The starting design is an antibody Fv directed at the N-terminal MTTase domain of RimO, the ribosomal protein uS12 methylthiotransferase of Nitratiruptor sp. All structures and outcomes here are computed predictions, and none has been measured.

Target: KKLHVVSLGCTKNLVDTEVMLARLPEYEITQIPEEADLIIVNTCGFIGPAKEESLQTVFDLHSRRKKDSTLVMAGCLSERYKEELQKEMPEVDIFTGVGDYAKIDELISQKKS

Starting design: VH: QVQLQESGPGLVKPSETLSLTCTVSGFSVSKAFWHWVRQAPGKGLEWLGVIYDEGSTNYNTPFTSRLTISVDTSKNQFSLKLSSVTAADTAVYYCARDDHLVLDHWGQGTLVTVSS VL: EIVLTQSPDFQSVTPKEKVTITCRASQSVRTSLHWYQQKPDQSPKLLIKHATTLMSGIPSRFSGSGSGTDFTLTINSLEAEDAATYYCQQYYNKPITFGQGTKLEIK

Predicted structure:
């Protein structure tokens, strides 16, 4: 299985991304989102341009991804606006916040069922 | 039930500042991005700029020296100031809500004529 | 700056006919292309977002297709109320840009 990861914003997001990757040992990293079975965008939501970049990245990856792939939106933007985004962005399969990183493998399994 | 309404003077003299306000109802101005777009008579649509929910802005290149977009959260409004206007700035001005990178709600538009 | 070129500029059409309007981008905008309808003396109305997603309340005779640089708005079985000017718009790169418009009139 192949995983594509985009980490946006601050150094904390890079560390959180590494935590999530440690939970997904069956995935091999790819730089090509079109090949990925799982895509994770670790978003930033502190300022408007960062929110815009995060949303643009999510929509771009959605347009390029395989139909049967899973798209995960994580990070501050996802955490702060989860309920609104779930309602408004059906393009994303899973929204997760900082507290859910340790359960990322469980969340992915639940979505497939 | 989001509604946007432009208001301001319909006539502005050359070299003066065009000033418009967009009043937002049914939605908090602090929870979206907001755009100004204009349309010269008989012409197409021209994007002017955006104000993000935290107050930073991005302006179309020809307007960077003349355009200011701002927000007043206490009145649930955002506004446009375009300085040093000429006849080329005569247009219908629209405000619009940015809903996840899509301009989904627009005001009715207000015509501003720049004339002596 | 991404230039959007629509075709045709103008079309006079008979009710019930199929109408196709195209939008070509000067570089790829992926699916960040949206379609608007503007009737005389009215503001633009969003019809289709993200190239293919029909907005709530828009009749199913409208559809959008395409990605990258070539996009199409289709009206299956034109109605009299569809007489309007149609614009494509991209939000892939700043500045946000619009096509020059396609005006549809009823014969």

Numbering is sequential along each chain. Heavy-chain Phe33, Tyr52, Asp53 and Glu54 gather around target residues Ile47 to Glu52, where a loop enters a helix. Heavy-chain Leu101 lies along that helix, while heavy-chain Asp99 and His100 face target Glu88 on a second helix. Light-chain Tyr91 and Lys94 converge on target Glu52, and light-chain Arg30, Thr31 and His50 cover the target from Phe59 to Arg64.

## Candidate 1: light-chain H50F

The H50F variant will presumably bind on par with the running best, at this point the starting design. Either ring at this CDR-L2 position rests against target Phe59, so histidine's polarity seems to matter little. The histidine stays.

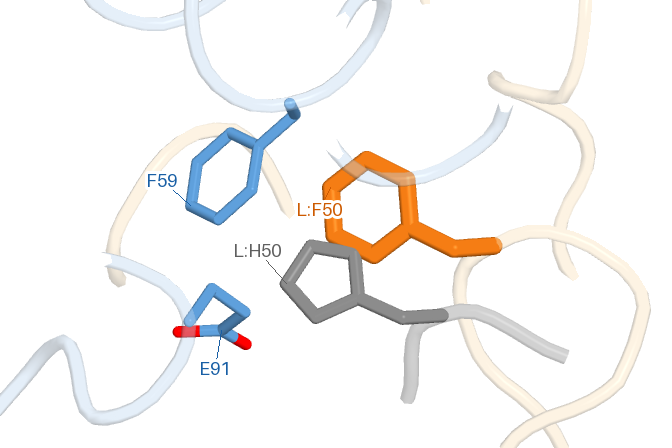
Light-chain H50F beside target Phe59 and Glu91, with the old side chain gray, the new one orange and target residues blue. Each close-up shows one of several predicted models, with close polar atoms joined by dashes; the text goes by what most predictions agree on, which may be fewer bonds.

## Candidate 2: light-chain R30F

Variant R30F, modelled against the target, shows essentially no change in affinity and is set aside. In CDR-L1, arginine forms a salt bridge with target Asp60 but sits near the positive target Arg64. Phenylalanine touches both without a charge, perhaps giving up attraction and repulsion in equal measure.

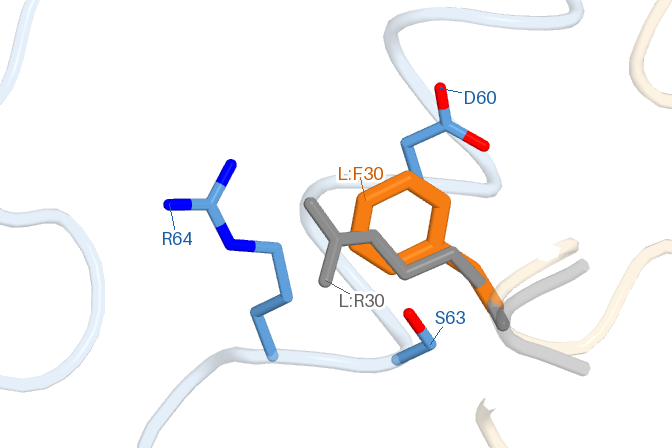
Light-chain R30F with target Asp60, Ser63 and Arg64.

## Candidate 3: heavy-chain D99H

As a result of D99H, predicted affinity is gained. The CDR-H3 aspartate holds a negative charge near target Glu88, whereas histidine hydrogen-bonds to that glutamate. Relief of repulsion is a likely reason for the gain, and the edit is carried forward.

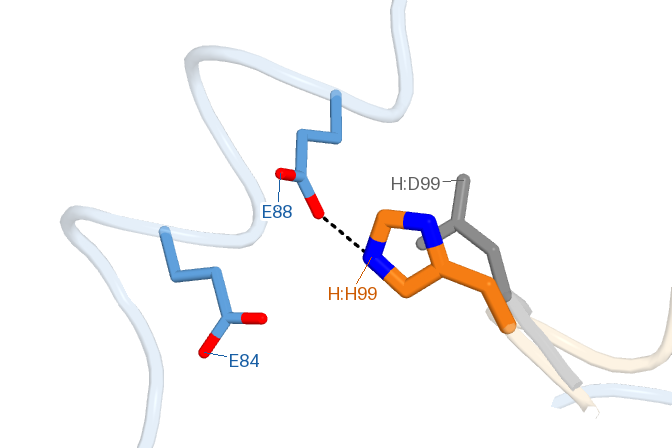
Heavy-chain D99H with target Glu84 and Glu88.

## Candidate 4: heavy-chain H100Y

H100Y, applied to the running best, is predicted to yield a slightly tighter binder. With D99H in place, this CDR-H3 histidine engages only target Glu88. The larger tyrosine spreads across target Leu55, Glu84, Leu85, Glu88 and Met89 and hydrogen-bonds to Glu84, plausibly covering more nonpolar surface. The edit is kept.

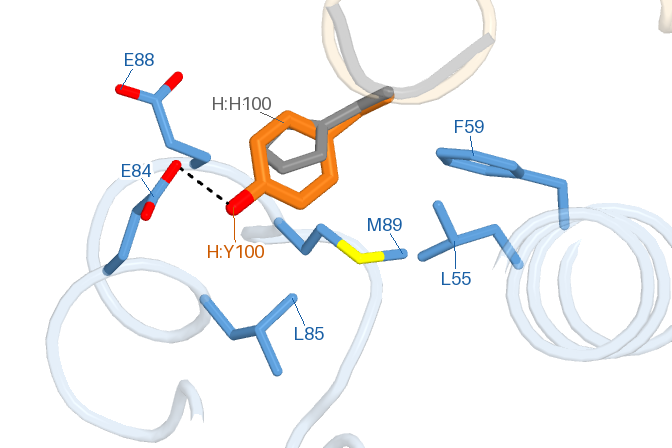
Heavy-chain H100Y among target Leu55, Phe59, Glu84, Leu85, Glu88 and Met89.

## Candidate 5: light-chain K94Y

For the K94Y variant, we'd expect weaker binding than the running best's. The CDR-L3 salt bridge to target Glu52 gives way to a hydrogen bond and close contact, while light-chain Tyr91 loses its own hydrogen bond to that glutamate. The bulky ring may disturb a crowded site, and lysine stays.

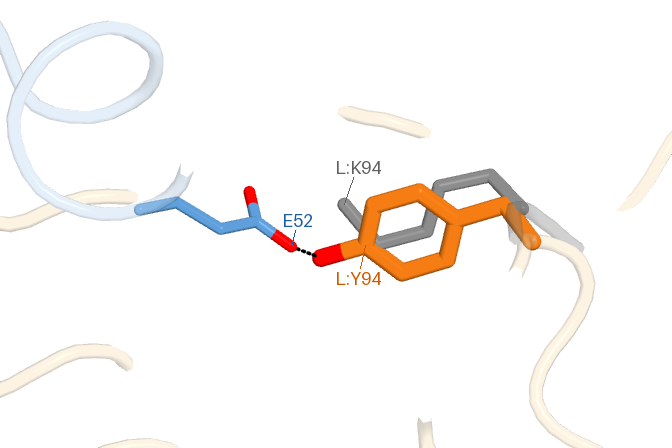
Light-chain K94Y with target Glu52.

## Candidate 6: heavy-chain S28D

If S28D is introduced, the computed verdict for binding is no real change. Neither serine nor aspartate makes lasting contact with the target from this CDR-H1 position, and the edit is dropped.

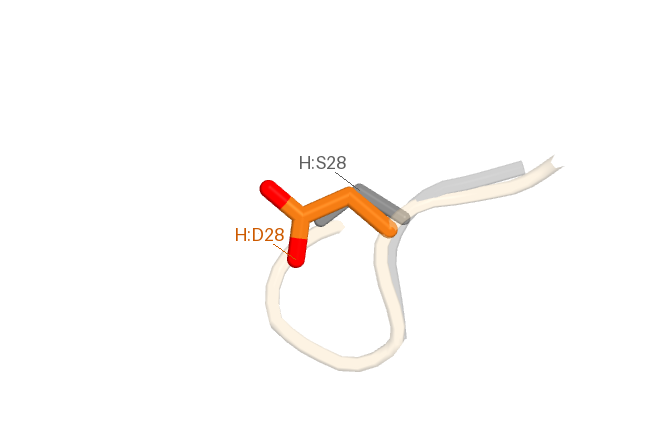
Heavy-chain S28D, with no target residue near enough to draw.

## Candidate 7: light-chain R30Y

The R30Y variant will presumably bind about as well as the running best. Like phenylalanine, tyrosine lies against target Asp60 and Arg64 and removes both charge interactions. A new hydrogen bond from light-chain Ser32 to target Gln56 brings no evident net benefit, so arginine remains.

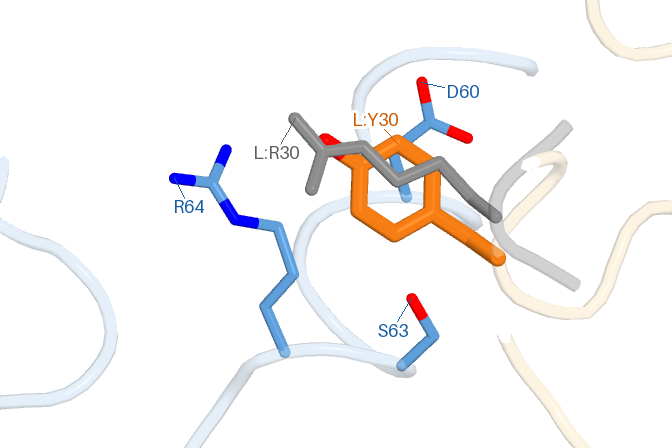
Light-chain R30Y with target Asp60, Ser63 and Arg64.

## Candidate 8: heavy-chain D53Y

Variant D53Y comes out with about the same computed affinity and is not kept. This CDR-H2 position loses its salt bridge to target Lys51, but tyrosine contacts target Ile47, Gly48 and Lys51 and hydrogen-bonds to the backbone of target Gly45. Wider contact with the loop may offset the lost charge pair.

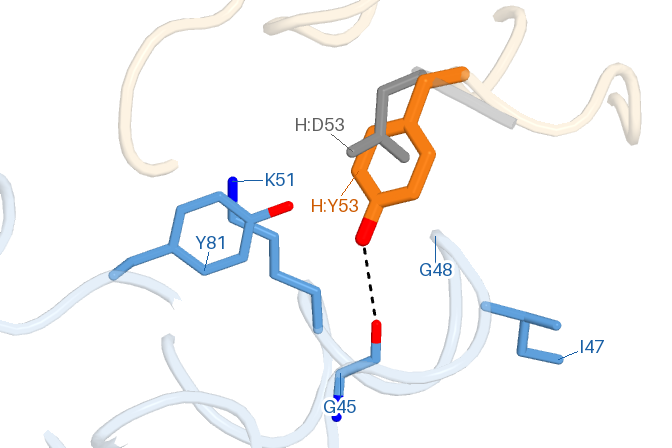
Heavy-chain D53Y with target Gly45, Ile47, Gly48, Lys51 and Tyr81.

## Candidate 9: heavy-chain H99N

With H99N, modelled affinity is neither gained nor lost, and histidine stays. In the running best, histidine simply leans on target Glu88, while asparagine hydrogen-bonds to it. Their equivalence suggests that D99H helps by removing a negative charge more than by adding a ring.

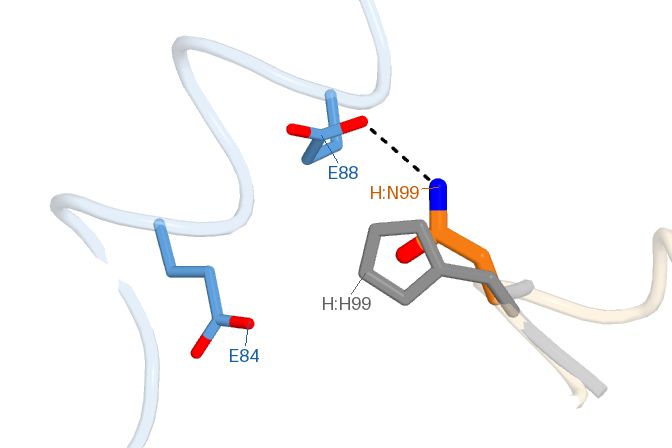
Heavy-chain H99N with target Glu84 and Glu88.

## Candidate 10: heavy-chain Y100M

Y100M, applied to this binder, is predicted to loosen binding. Methionine still reaches target Leu55, Leu85, Glu88 and Met89, but loses all contact with target Glu84, including the hydrogen bond. A flexible chain may cover this patch less well than a flat ring. Tyrosine is retained.

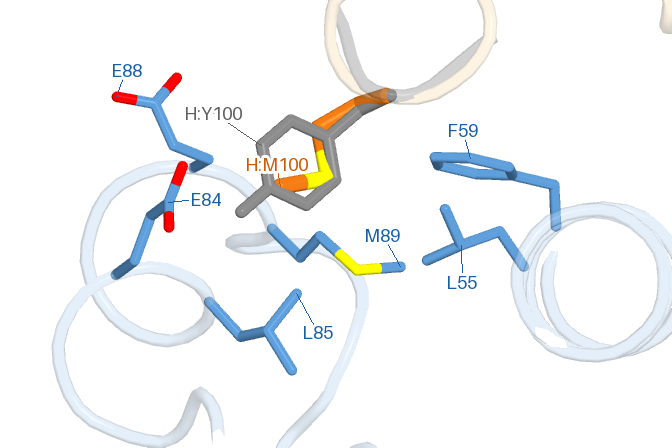
Heavy-chain Y100M among target Leu55, Phe59, Glu84, Leu85, Glu88 and Met89.

## Candidate 11: heavy-chain L101P

For L101P, we'd expect binding to be weaker than the running best's. The CDR-H3 leucine nestles against target Glu52, Leu55, Gln56 and Phe59, whereas proline only grazes Phe59. Proline may also reshape the loop, since heavy-chain Tyr100 loses its hold on target Glu84. Leucine stays.

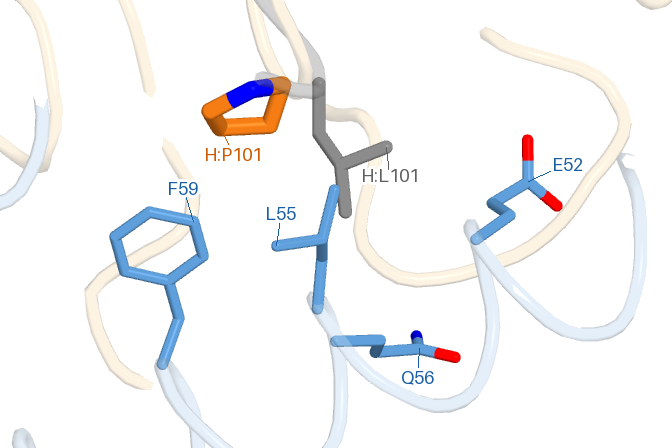
Heavy-chain L101P with target Glu52, Leu55, Gln56 and Phe59.

## Candidate 12: heavy-chain E54D

If E54D is introduced, the prediction for binding is improvement. The CDR-H2 glutamate touches target Ile47 and hydrogen-bonds to the backbone of target Gly48. Aspartate rests against both, while heavy-chain Asp53 takes over the backbone bond and also reaches Ile47. The charge is unchanged, so the shorter side chain probably lets the two loops fit together better. The edit joins the running best.

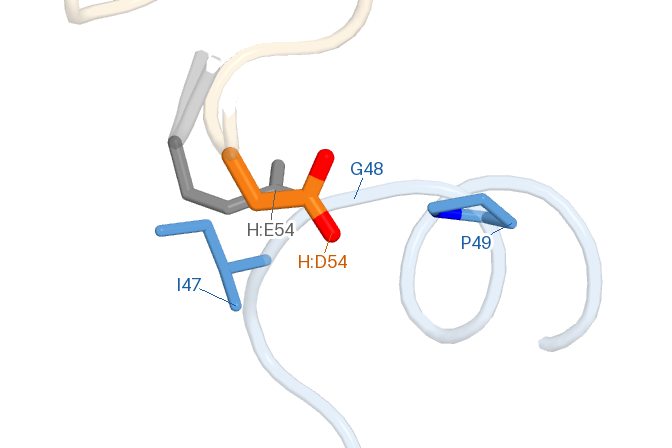
Heavy-chain E54D with target Ile47, Gly48 and Pro49.

## Candidate 13: heavy-chain L101I

The L101I variant will presumably match the running best in binding. Isoleucine preserves leucine's contacts with target Glu52, Leu55, Gln56 and Phe59, suggesting that nonpolar bulk matters more than where the chain branches. The edit is not taken up.

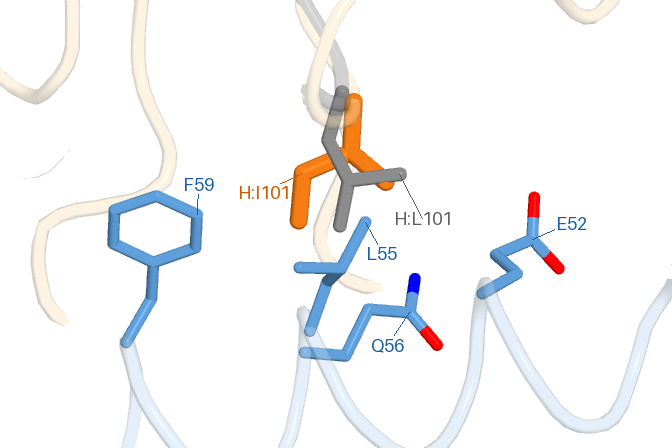
Heavy-chain L101I with target Glu52, Leu55, Gln56 and Phe59.

## Candidate 14: light-chain R30Q

Variant R30Q, modelled against the target, shows a loss in affinity and is dropped. Glutamine replaces the salt bridge with hydrogen bonds to target Asp60 and Ser63 and still touches target Arg64. The aromatic variants lose that bridge without penalty, so charge alone is an unlikely explanation. Unlike them, glutamine no longer lies snugly against Asp60, which may matter.

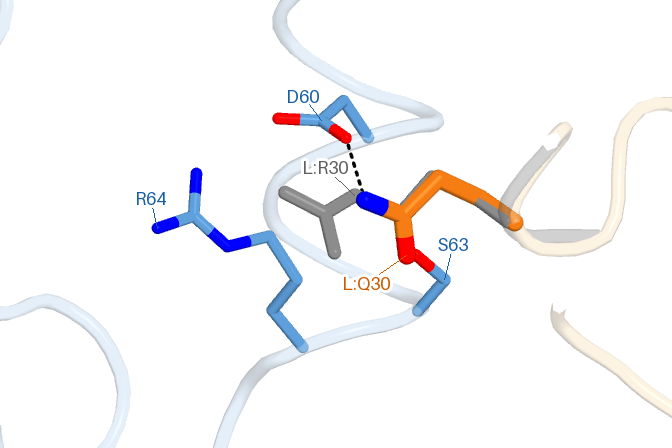
Light-chain R30Q with target Asp60, Ser63 and Arg64.

## Candidate 15: heavy-chain Y100F

As a result of Y100F, expected affinity neither rises nor falls, and tyrosine stays. Phenylalanine keeps contact with target Leu55, Glu84, Leu85 and Glu88, but loses Met89 and the hydrogen bond to Glu84. The ring therefore seems more important than the hydroxyl, although a new salt bridge from light-chain Lys49 to target Glu88 could be compensating.

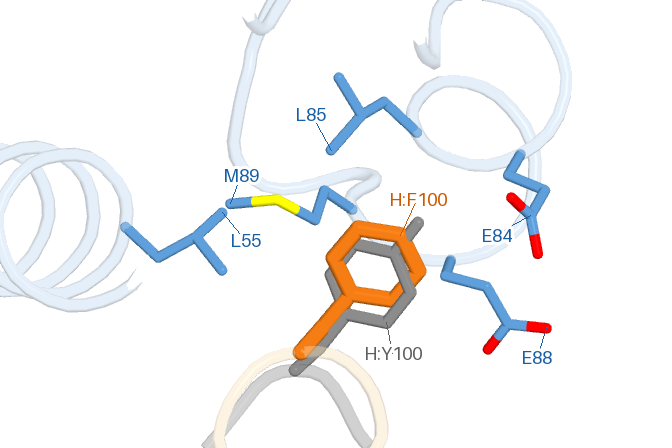
Heavy-chain Y100F among target Leu55, Glu84, Leu85, Glu88 and Met89.

## Candidate 16: light-chain K94L

K94L yields a binder predicted to be equivalent to the running best, and is not kept. Leucine gives up the salt bridge and only brushes target Glu52. The bridge thus appears dispensable, and the K94Y penalty more likely comes from tyrosine's effect on its surroundings.

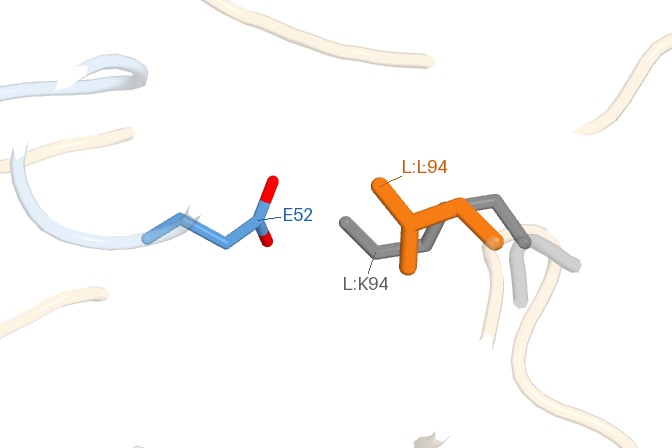
Light-chain K94L with target Glu52.

## Candidate 17: heavy-chain F33Y

For the F33Y variant, we'd expect binding on par with the running best's. Both CDR-H1 rings sit against target Lys51 and Glu52, and tyrosine adds hydrogen bonds to the target at Gly48 and Glu52. The contacts do not explain why these bring no gain. Phenylalanine remains.

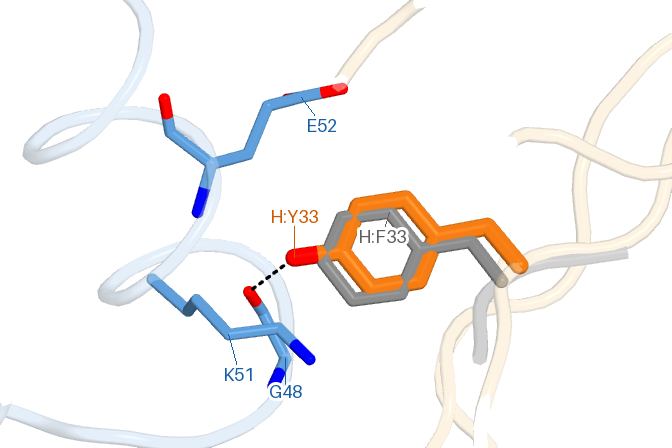
Heavy-chain F33Y with target Gly48, Lys51 and Glu52.

## The design and its target

The best design overall carries heavy-chain D99H+H100Y+E54D with the light chain unchanged. It is predicted to bind far better than the start, through a confidently modelled interface.

Final design: VH: QVQLQESGPGLVKPSETLSLTCTVSGFSVSKAFWHWVRQAPGKGLEWLGVIYDDGSTNYNTPFTSRLTISVDTSKNQFSLKLSSVTAADTAVYYCARDHYLVLDHWGQGTLVTVSS VL: EIVLTQSPDFQSVTPKEKVTITCRASQSVRTSLHWYQQKPDQSPKLLIKHATTLMSGIPSRFSGSGSGTDFTLTINSLEAEDAATYYCQQYYNKPITFGQGTKLEIK

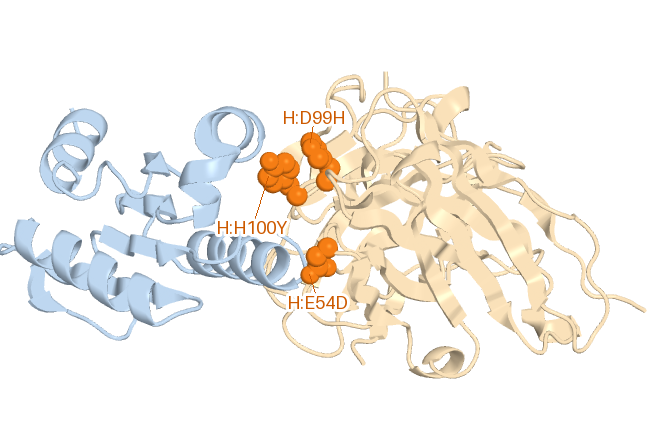
The final complex, with the target pale blue, the binder pale orange and the side chains changed by heavy-chain D99H+H100Y+E54D as orange spheres.

The predictions favor an interface carried by CDR-H3 and CDR-H2. Heavy-chain position 100 does best with tyrosine or phenylalanine over target Leu55, Leu85 and the neighboring glutamates. Heavy-chain position 101 suits leucine or isoleucine along the target helix from Glu52 to Phe59, and heavy-chain position 99 suits histidine or asparagine beside target Glu88. Against target Ile47 and Gly48, heavy-chain position 54 prefers aspartate to glutamate, while its neighbor at 53 accepts aspartate or tyrosine.

Heavy-chain Tyr52 and light-chain Tyr91 hydrogen-bond to target Glu52, though no edit tests them. Heavy-chain position 33 and light-chain position 50 each tolerate a swap of rings. Light-chain position 30 accepts arginine or an aromatic residue, and light-chain position 94 accepts lysine or leucine.

On the heavy chain, the predictions argue against aspartate at 99, methionine at 100 and proline at 101, and on the light chain against glutamine at 30 and tyrosine at 94. Overall, they favor close fit and relief of repulsion at target Glu88 over simply adding hydrogen bonds.